# Fitting a Helical Minibinder to a TUDOR Domain

The surface covered by this binder is made mostly of loops, with a short stretch of strand among them. It belongs to the hypervirulence associated protein TUDOR domain-containing protein from Pseudomonadota, and it offers both hydrophobic side chains and backbone groups available for hydrogen bonding.

Target sequence, which may be one domain of the protein: MPLQSFKIGDIVSWNSEAGHVSGRIRAIHFTPFLVNGYQHHATLTEPQYEIESLKTAHIAFHKGSALTIGE

Starting minibinder, 93 residues: NEDEAAEAADAAEAAHLSLPEAVQDITAVLADMAEVLARLRSARLRRRIERRGERYYRRMQRYERARDLRGLKRLRRQLLRALRQYRRVVRNQ

Here is the predicted structure of the unmutated complex.
């Protein structure tokens, strides 16, 4: 599968339970990390992107395969 | 030589980086390392480089928390040197 890669500061979009949403990448996690006590998996080749929603400032975490560049 | 020229250019570019810019650059180089890793034929070498990349990332996090810009600049230089070496390995395999 192609490696989908994004940078800190990129505007990206994805589909959520509330519909299509967008946000700005503020960090990239290349190793496992905790969010509210729950471990999220990440590796160098399959990182997770930490994204601040443009509308709500809510923080989401997604692998690159779930993201598209742009709003 | 080519390596010395590349390292001098890296150092000159780093001279003016802020802490957020250094973190952003290191993050981008780690993504480039992941791309190089995907092209390596040796599974053993891929695992070794992946572990090394993850160690670089954890060091970046420690320097960022400590607001250690000099540490980030040193790490960036080390990471770029490693990336150039691994790109040569891919070219020659």
């Amino acid at each position: 599968m192609p490696l989908q890669s994004f940078k800190i500061g990129d505007i990206v979009s994805w589909n959520s339970e509330a519909g299509h949403v967008s946000g700005r990448i503020r960090a990239i996690h290349f190793t496992p990390f905790l969010v509210n006590g729950y471990q999220h998996h990440a590796t160098l080749t399959e990182p997770q992107y930490e994204i601040e929603s443009l509308k709500t400032a809510h923080i989401a975490f997604h692998k690159g395969s779930a993201l598209t560049i742009g709003e | 030589n080519e390596d010395e020229a590349a390292e001098a250019a890296d150092a000159a570019e780093a001279a003016h980086l802020s802490l957020p810019e250094a973190v952003q650059d290191i993050t981008a180089v780690l993504a480039d390392m992941a791309e190089v890793l995907a092209r390596l034929r040796s599974a053993r070498l891929r695992r070794r480089i992946e572990r090394r990349g993850e160690r670089y990332y954890r060091r970046m996090q420690r320097y960022e928390r400590a607001r250690d810009l000099r540490g980030l600049k040193r790490l960036r230089r080390q990471l770029l040197r490693a990336l150039r070496q691994y790109r040569r390995v891919v070219r020659n395999q």

Every structure here is predicted, and every effect comes from comparing computed interfaces, with nothing measured at the bench.

At the start, the binder's helix 2 lies across target residues I8, I28, F30, L44 and T45, while helix 3 meets target I28 through T31 and also reaches L44. Each step is compared with the reference, meaning the best design up to that point.

## The hydrophobic patch and its backbone edges

What happens when T27I replaces a threonine on binder helix 2 with isoleucine?

The modelled interaction gets weaker. Binder T27 rests against target I8, I28 and F30, and isoleucine touches the same residues. A more hydrophobic side chain might seem a natural match for this patch, but the contacts do not explain why it fares worse. T27 stays.

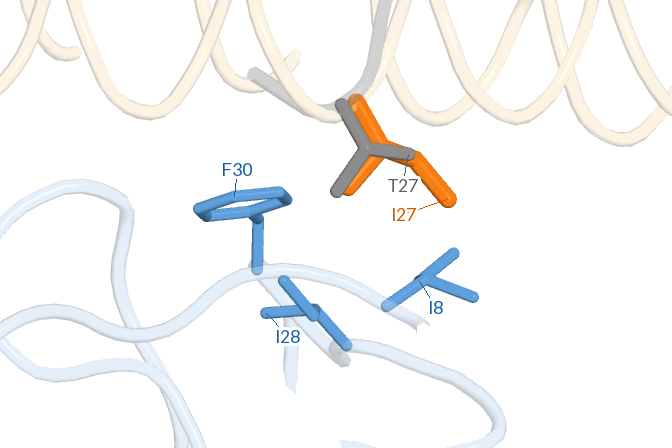
T27I beside target I8, I28 and F30, with the old side chain in gray, the new one in orange and target residues in blue. Each close-up shows one of several predicted models, with close polar atoms joined by dashes; only those that persist from model to model count as bonds in the text.

How does helix 3 respond to E54Y+Y57F?

This pair weakens the modelled interaction. In the reference, binder E54 hydrogen-bonds to the backbone of target L44, and binder Y57 to that of target I28. The new Y54 lies against target T31, T43 and L44 without the bond. F57, lacking a hydroxyl, also loses its bond and keeps only target H29 and F30. The missing hydrogen bonds are a likely cause, though neither change is tested alone.

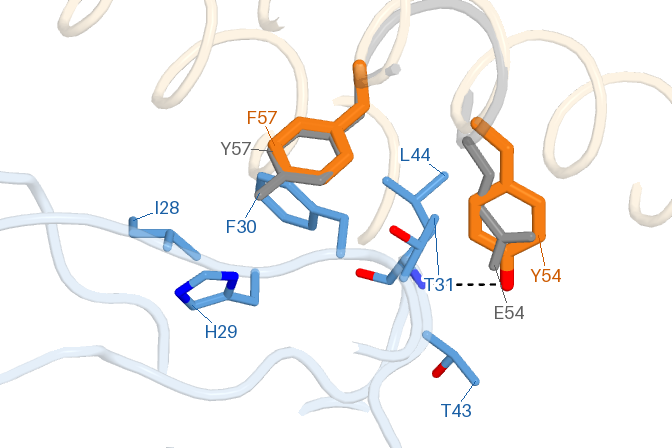
E54Y+Y57F with target I28 through T31, T43 and L44.

What does E54V+R58T do, with its shorter, branched side chains on helix 3?

It gives a weaker modelled interaction. Binder V54 still touches target T31 but has no polar group to bond to the target's L44 backbone. Binder R58 only grazes target T31, and threonine there finds no lasting contact. The lost bond may matter, as may the low helix propensity of both new residues.

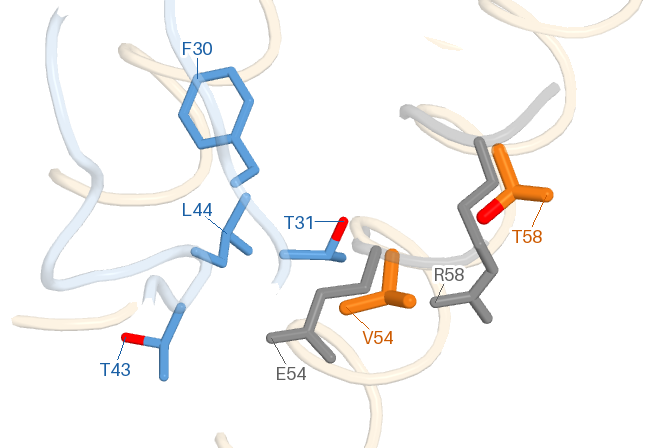
E54V+R58T near target F30, T31, T43 and L44.

Where does I49E+Y57T, also on helix 3, leave the design?

The modelled interaction becomes far weaker, and the binder can no longer be placed reliably. In the reference, binder I49 only brushes target L44, whereas Y57 spans target I28, H29, F30 and T31. Threonine is probably too short to stand in for that ring, but the new charge at binder position 49 could also contribute.

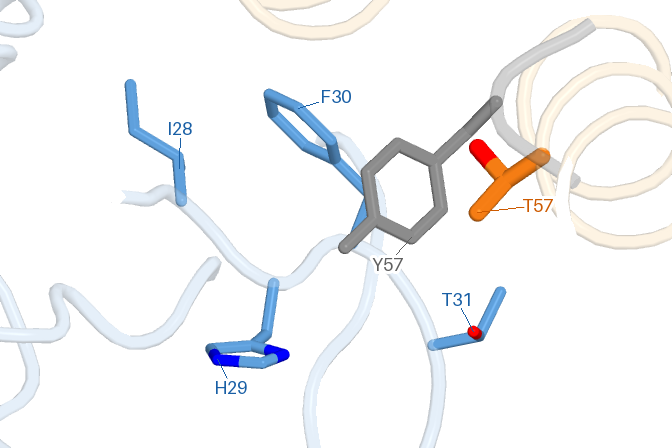
The Y57T change with target I28, H29, F30 and T31.

What is the effect of Q24T, near the beginning of helix 2?

The modelled interaction gets stronger, and this variant becomes the reference. Binder Q24 touches target I8 and hydrogen-bonds to its backbone, while threonine keeps only the side-by-side contact. The contacts alone do not account for the gain. Perhaps a compact side chain is easier to hold in place than a flexible glutamine.

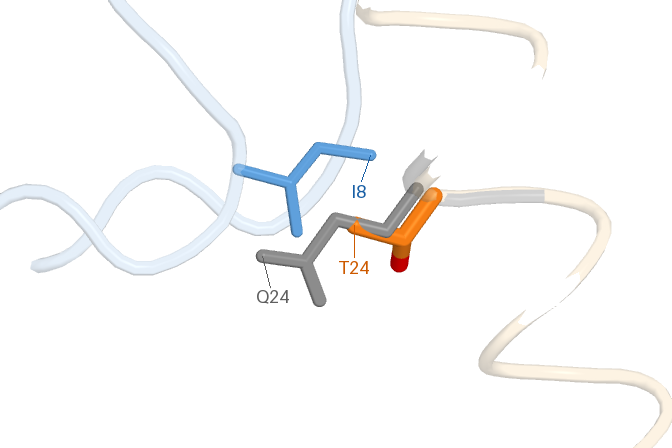
Q24T next to target I8.

How does the design fare when E50D+E54N shortens two glutamates on helix 3?

A much weaker modelled interaction results, with no dependable arrangement of the complex. Binder E50 sits at the fringe of target T43, L44 and T45, and E54 supplies the bond to the L44 backbone. Both replacements are still polar, which suggests that reach or charge matters at one or both positions.

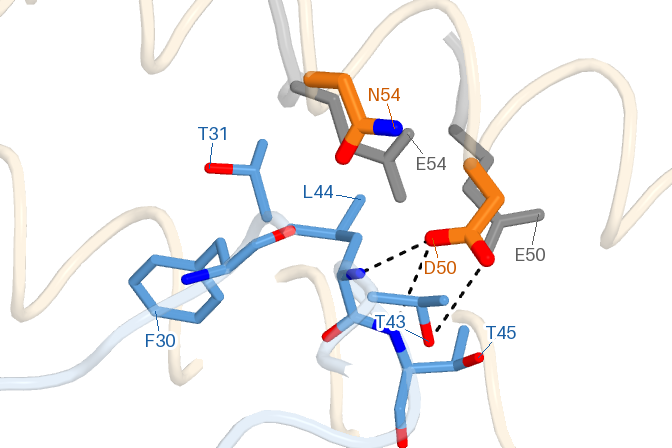
E50D+E54N with target F30, T31 and T43 through T45.

What follows from putting leucine at two helix 3 positions with E50L+Y57L?

The modelled interaction weakens sharply, and the binder's position becomes uncertain. Leucine can reproduce neither the bond from binder Y57 to the target's I28 backbone nor its flat ring against target H29, F30 and T31. Every variant that replaces Y57 does worse, pointing to a role for tyrosine, although each carries a second change.

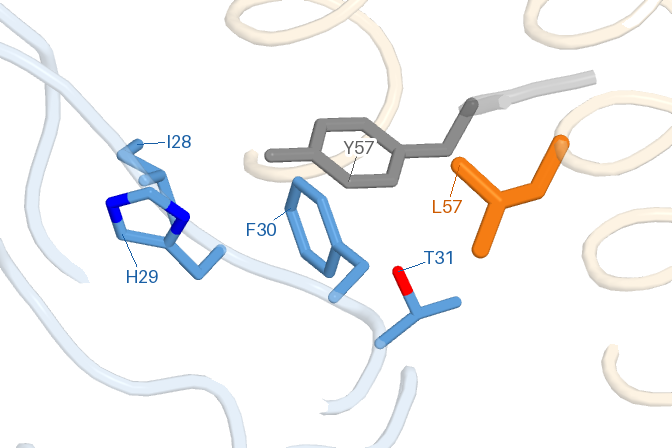
The Y57L change beside target I28, H29, F30 and T31.

## Helix 2 along the target's N-terminal segment

What happens when A28N+A38R exchanges two alanines for longer, polar residues?

Together they strengthen the modelled interaction, and both enter the reference. Binder A28 has no consistent partner, but N28 leans on target K7 and hydrogen-bonds to the backbone of target I8. Binder A38 merely skims target M1 and P2, whereas R38 reaches the backbone of target T45. These new bonds plausibly outweigh the contacts lost between binder T27 and target F30, and between binder A34 and target T45.

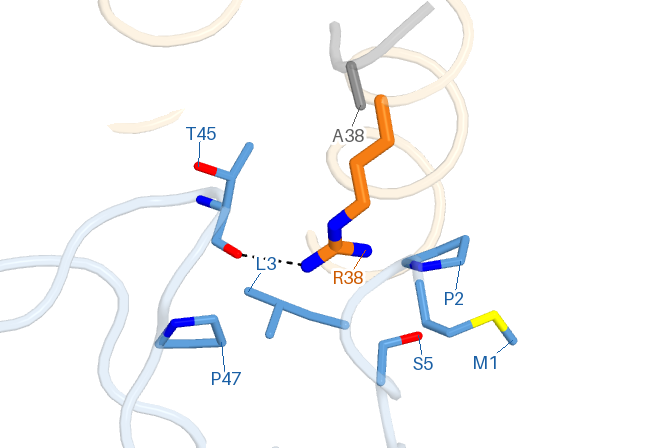
The A38R change among target M1, P2, L3, S5, T45 and P47.

How does D32A+R38A, which trims two charged residues, compare with that reference?

Its modelled interaction is weaker. Binder D32 gives up a salt bridge with target K7, and position 38 gives up the bond to the target's T45 backbone. Binder A38 now touches target L3, and binder E35 settles against target S5, but these contacts apparently do not make up the difference. D32 and R38 are retained.

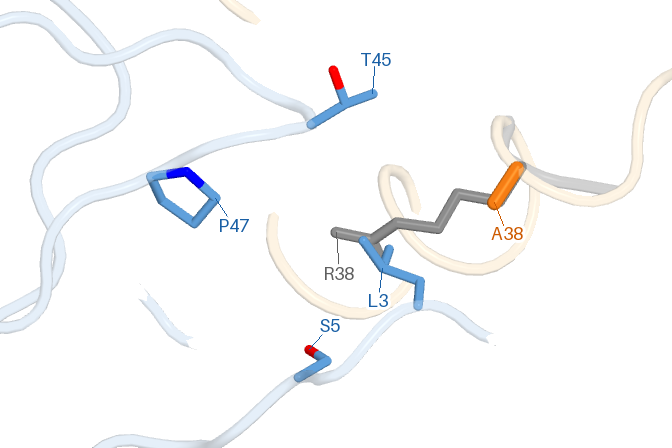
The R38A change with target L3, S5, T45 and P47.

What comes of N28H+A31D in the middle of helix 2?

The modelled interaction is far weaker. Binder H28 stays against target K7 but loses the bond to the I8 backbone. Binder D31 gains a hydrogen bond to target S5, and T27 regains target F30, yet the binder's D32 salt bridge and E54 backbone bond both vanish. Losses on both helices suggest that the binder shifts, possibly to accommodate a charge near target F30.

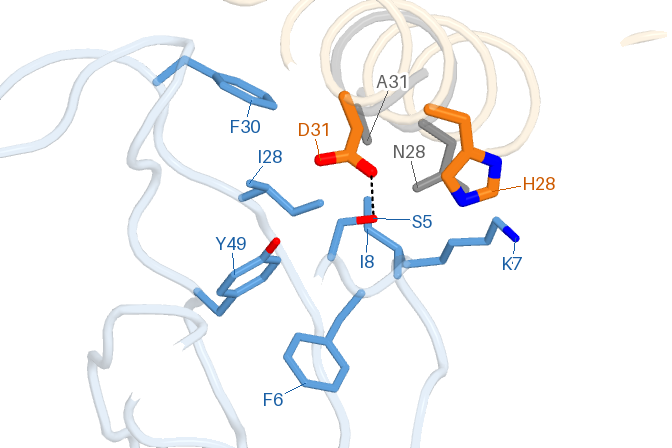
N28H+A31D with target S5 through I8, I28, F30 and Y49.

What does the single change A31M do?

It makes the modelled interaction weaker. Binder A31 lightly touches target F6, K7 and F30, while methionine reaches target S5, K7, I28, F30 and P47. Binder T27 and A34 also recover their contacts with target F30 and T45, respectively. The broader contact does not explain the outcome; one possibility is that this space suits a small residue and methionine crowds it.

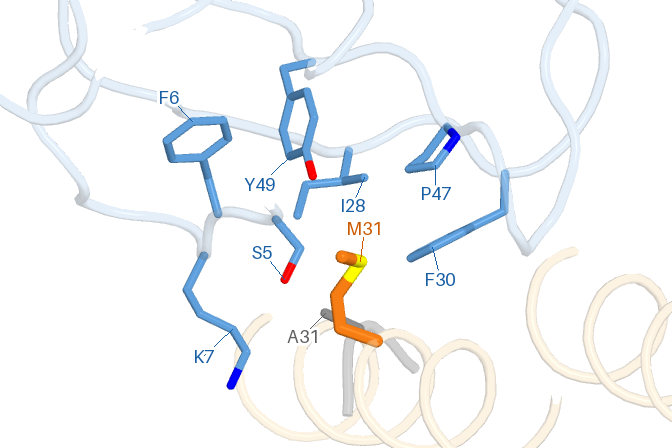
A31M among target S5, F6, K7, I28, F30, P47 and Y49.

## The target's T43–T45 loop and the helix 2 face

How does A34I+E50K, one change on each helix, turn out?

The modelled interaction stays about the same, so the reference stands. Binder position 34 trades target L44 for S5 and P47. Binder K50 lies along target T43 and T45, without the hydrogen bond that E50 makes to T45 in this reference. Elsewhere, binder R38 moves its backbone bond from target T45 to L3, binder L37 leaves T45, and binder E54 gains T43. Gains and losses seem to cancel.

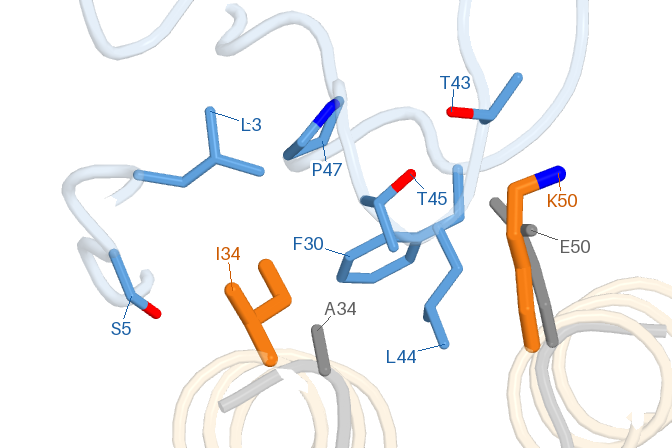
A34I+E50K with target L3, S5, F30, T43 through T45 and P47.

What is the result of enlarging two binder residues with T24L+G53K?

The modelled interaction gets much weaker, leaving no trustworthy picture of the new contacts. In the reference, binder T24 sits against target I8, and G53 just reaches target L44. Lysine may not fit where glycine allows a close approach, or leucine may sit poorly beside I8. This step cannot separate the two.

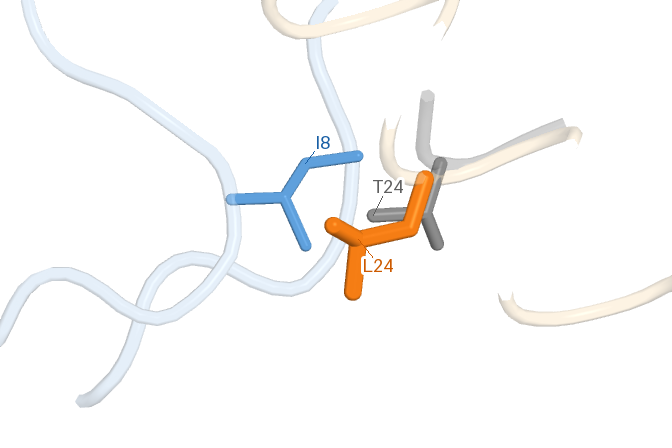
The T24L change next to target I8.

What does E50H do on its own?

It leaves the modelled interaction essentially unchanged. Binder E50 hydrogen-bonds to target T45, while histidine rests against target L44 instead. That particular bond therefore appears replaceable, and the position seems not to need a negative charge. The change is not carried forward.

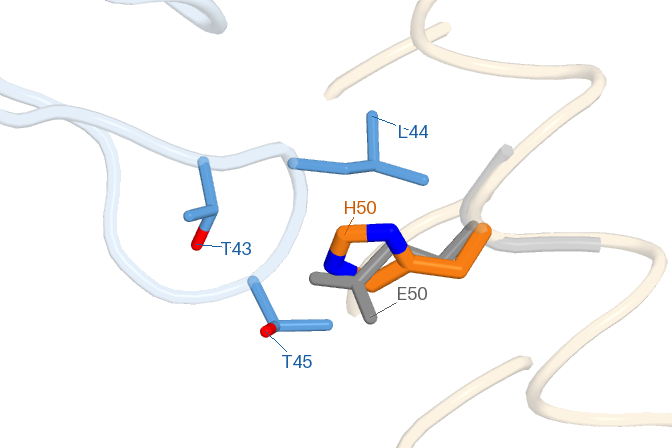
E50H beside target T43, L44 and T45.

How does the interface take L30K+A31E, a pair of opposite charges on helix 2?

The modelled interaction weakens greatly, and no binding arrangement is predicted with confidence. Binder L30 normally nestles against target F30 and L44, with binder A31 also close to F30. Charged groups here would probably have to shed water against a hydrophobic surface, at a high cost.

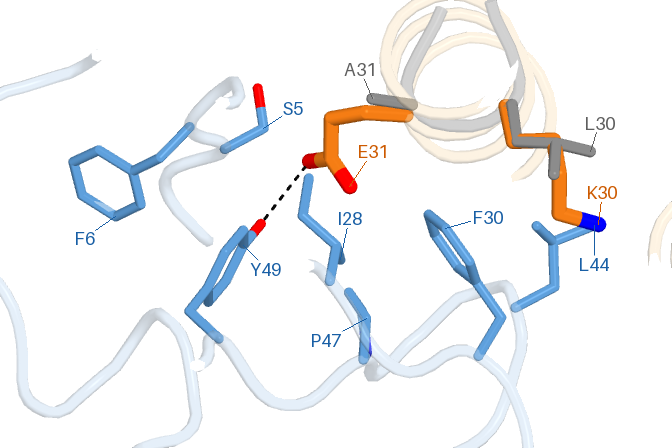
L30K+A31E with target S5, F6, I28, F30, L44, P47 and Y49.

What happens on helix 3 with E50F+R58P?

The modelled interaction comes out weaker. Binder F50 covers target T43, L44 and T45, and P58 keeps the contact that R58 has with target T31. However, binder E54 loses both target T31 and its bond to the L44 backbone, and binder E35 loses its bond to target S5. Proline may distort the helix, though the phenylalanine could share the responsibility.

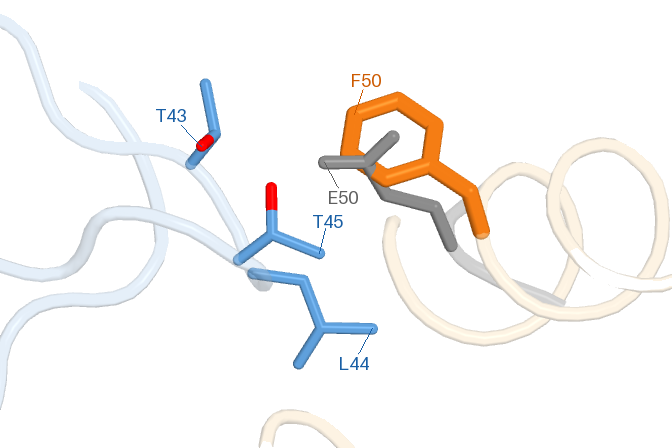
The E50F change with target T43, L44 and T45.

What does E35D+E50K bring, shortening an acidic residue on helix 2 and reversing a charge on helix 3?

The modelled interaction grows stronger, and both changes join the reference. Binder D35 keeps the hydrogen bond to target S5. Binder K50 exchanges the bond to target T45 for contact with T43, which binder E54 now touches too. Aspartate may hold its bond with less flexibility, but E50K is only tried in pairs and E35D only here, so the credit stays shared.

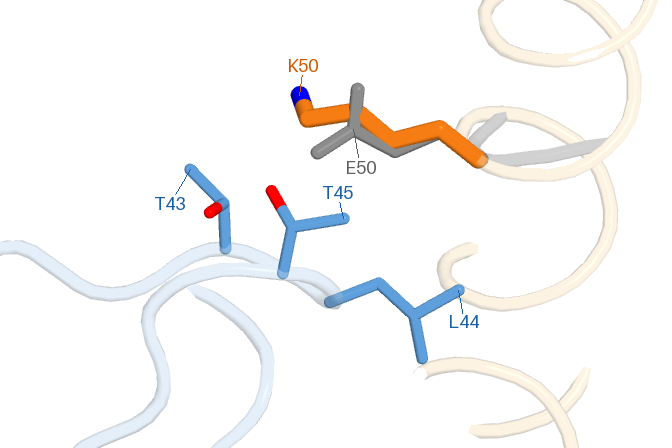
The E50K change beside target T43, L44 and T45.

## The whole interface

The best design overall carries Q24T+A28N+E35D+A38R+E50K. Its modelled interaction is far stronger than that of the start, and its interface is predicted with confidence.

Final sequence: NEDEAAEAADAAEAAHLSLPEAVTDITNVLADMADVLRRLRSARLRRRIKRRGERYYRRMQRYERARDLRGLKRLRRQLLRALRQYRRVVRNQ

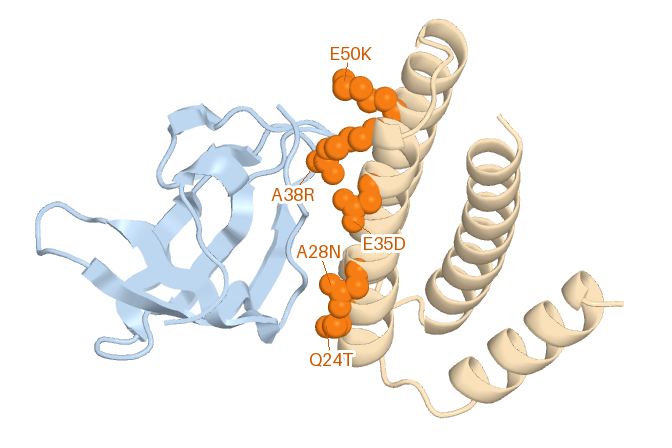
The final complex, with the target in pale blue, the binder in pale orange and side chains that differ from the start as orange spheres.

The predictions favor a compact center surrounded by polar contacts, many of them to the target's backbone. In the center, binder T24 and T27 meet target I8, binder L30 covers target F30 and L44, and a small alanine suits binder position 31.

Around it, the favored side chains have the reach and polar tips to form hydrogen bonds: binder N28, R38, E54 and Y57 bond to the backbones of target I8, T45, L44 and I28, respectively. Acidic binder residues D32 and D35 pair with target K7 and S5. Binder position 50 is more permissive, accepting glutamate, histidine or lysine. Many of these preferences are inferred from paired changes.

The predictions argue against charges at binder positions 30 and 31, methionine at 31, isoleucine at 27, and replacements that remove the backbone bonds of E54 or Y57. Bulk at binder position 53 and proline in helix 3 are also suspect, though neither is tested alone. On this surface, adding hydrophobic bulk is no reliable route to stronger predicted binding.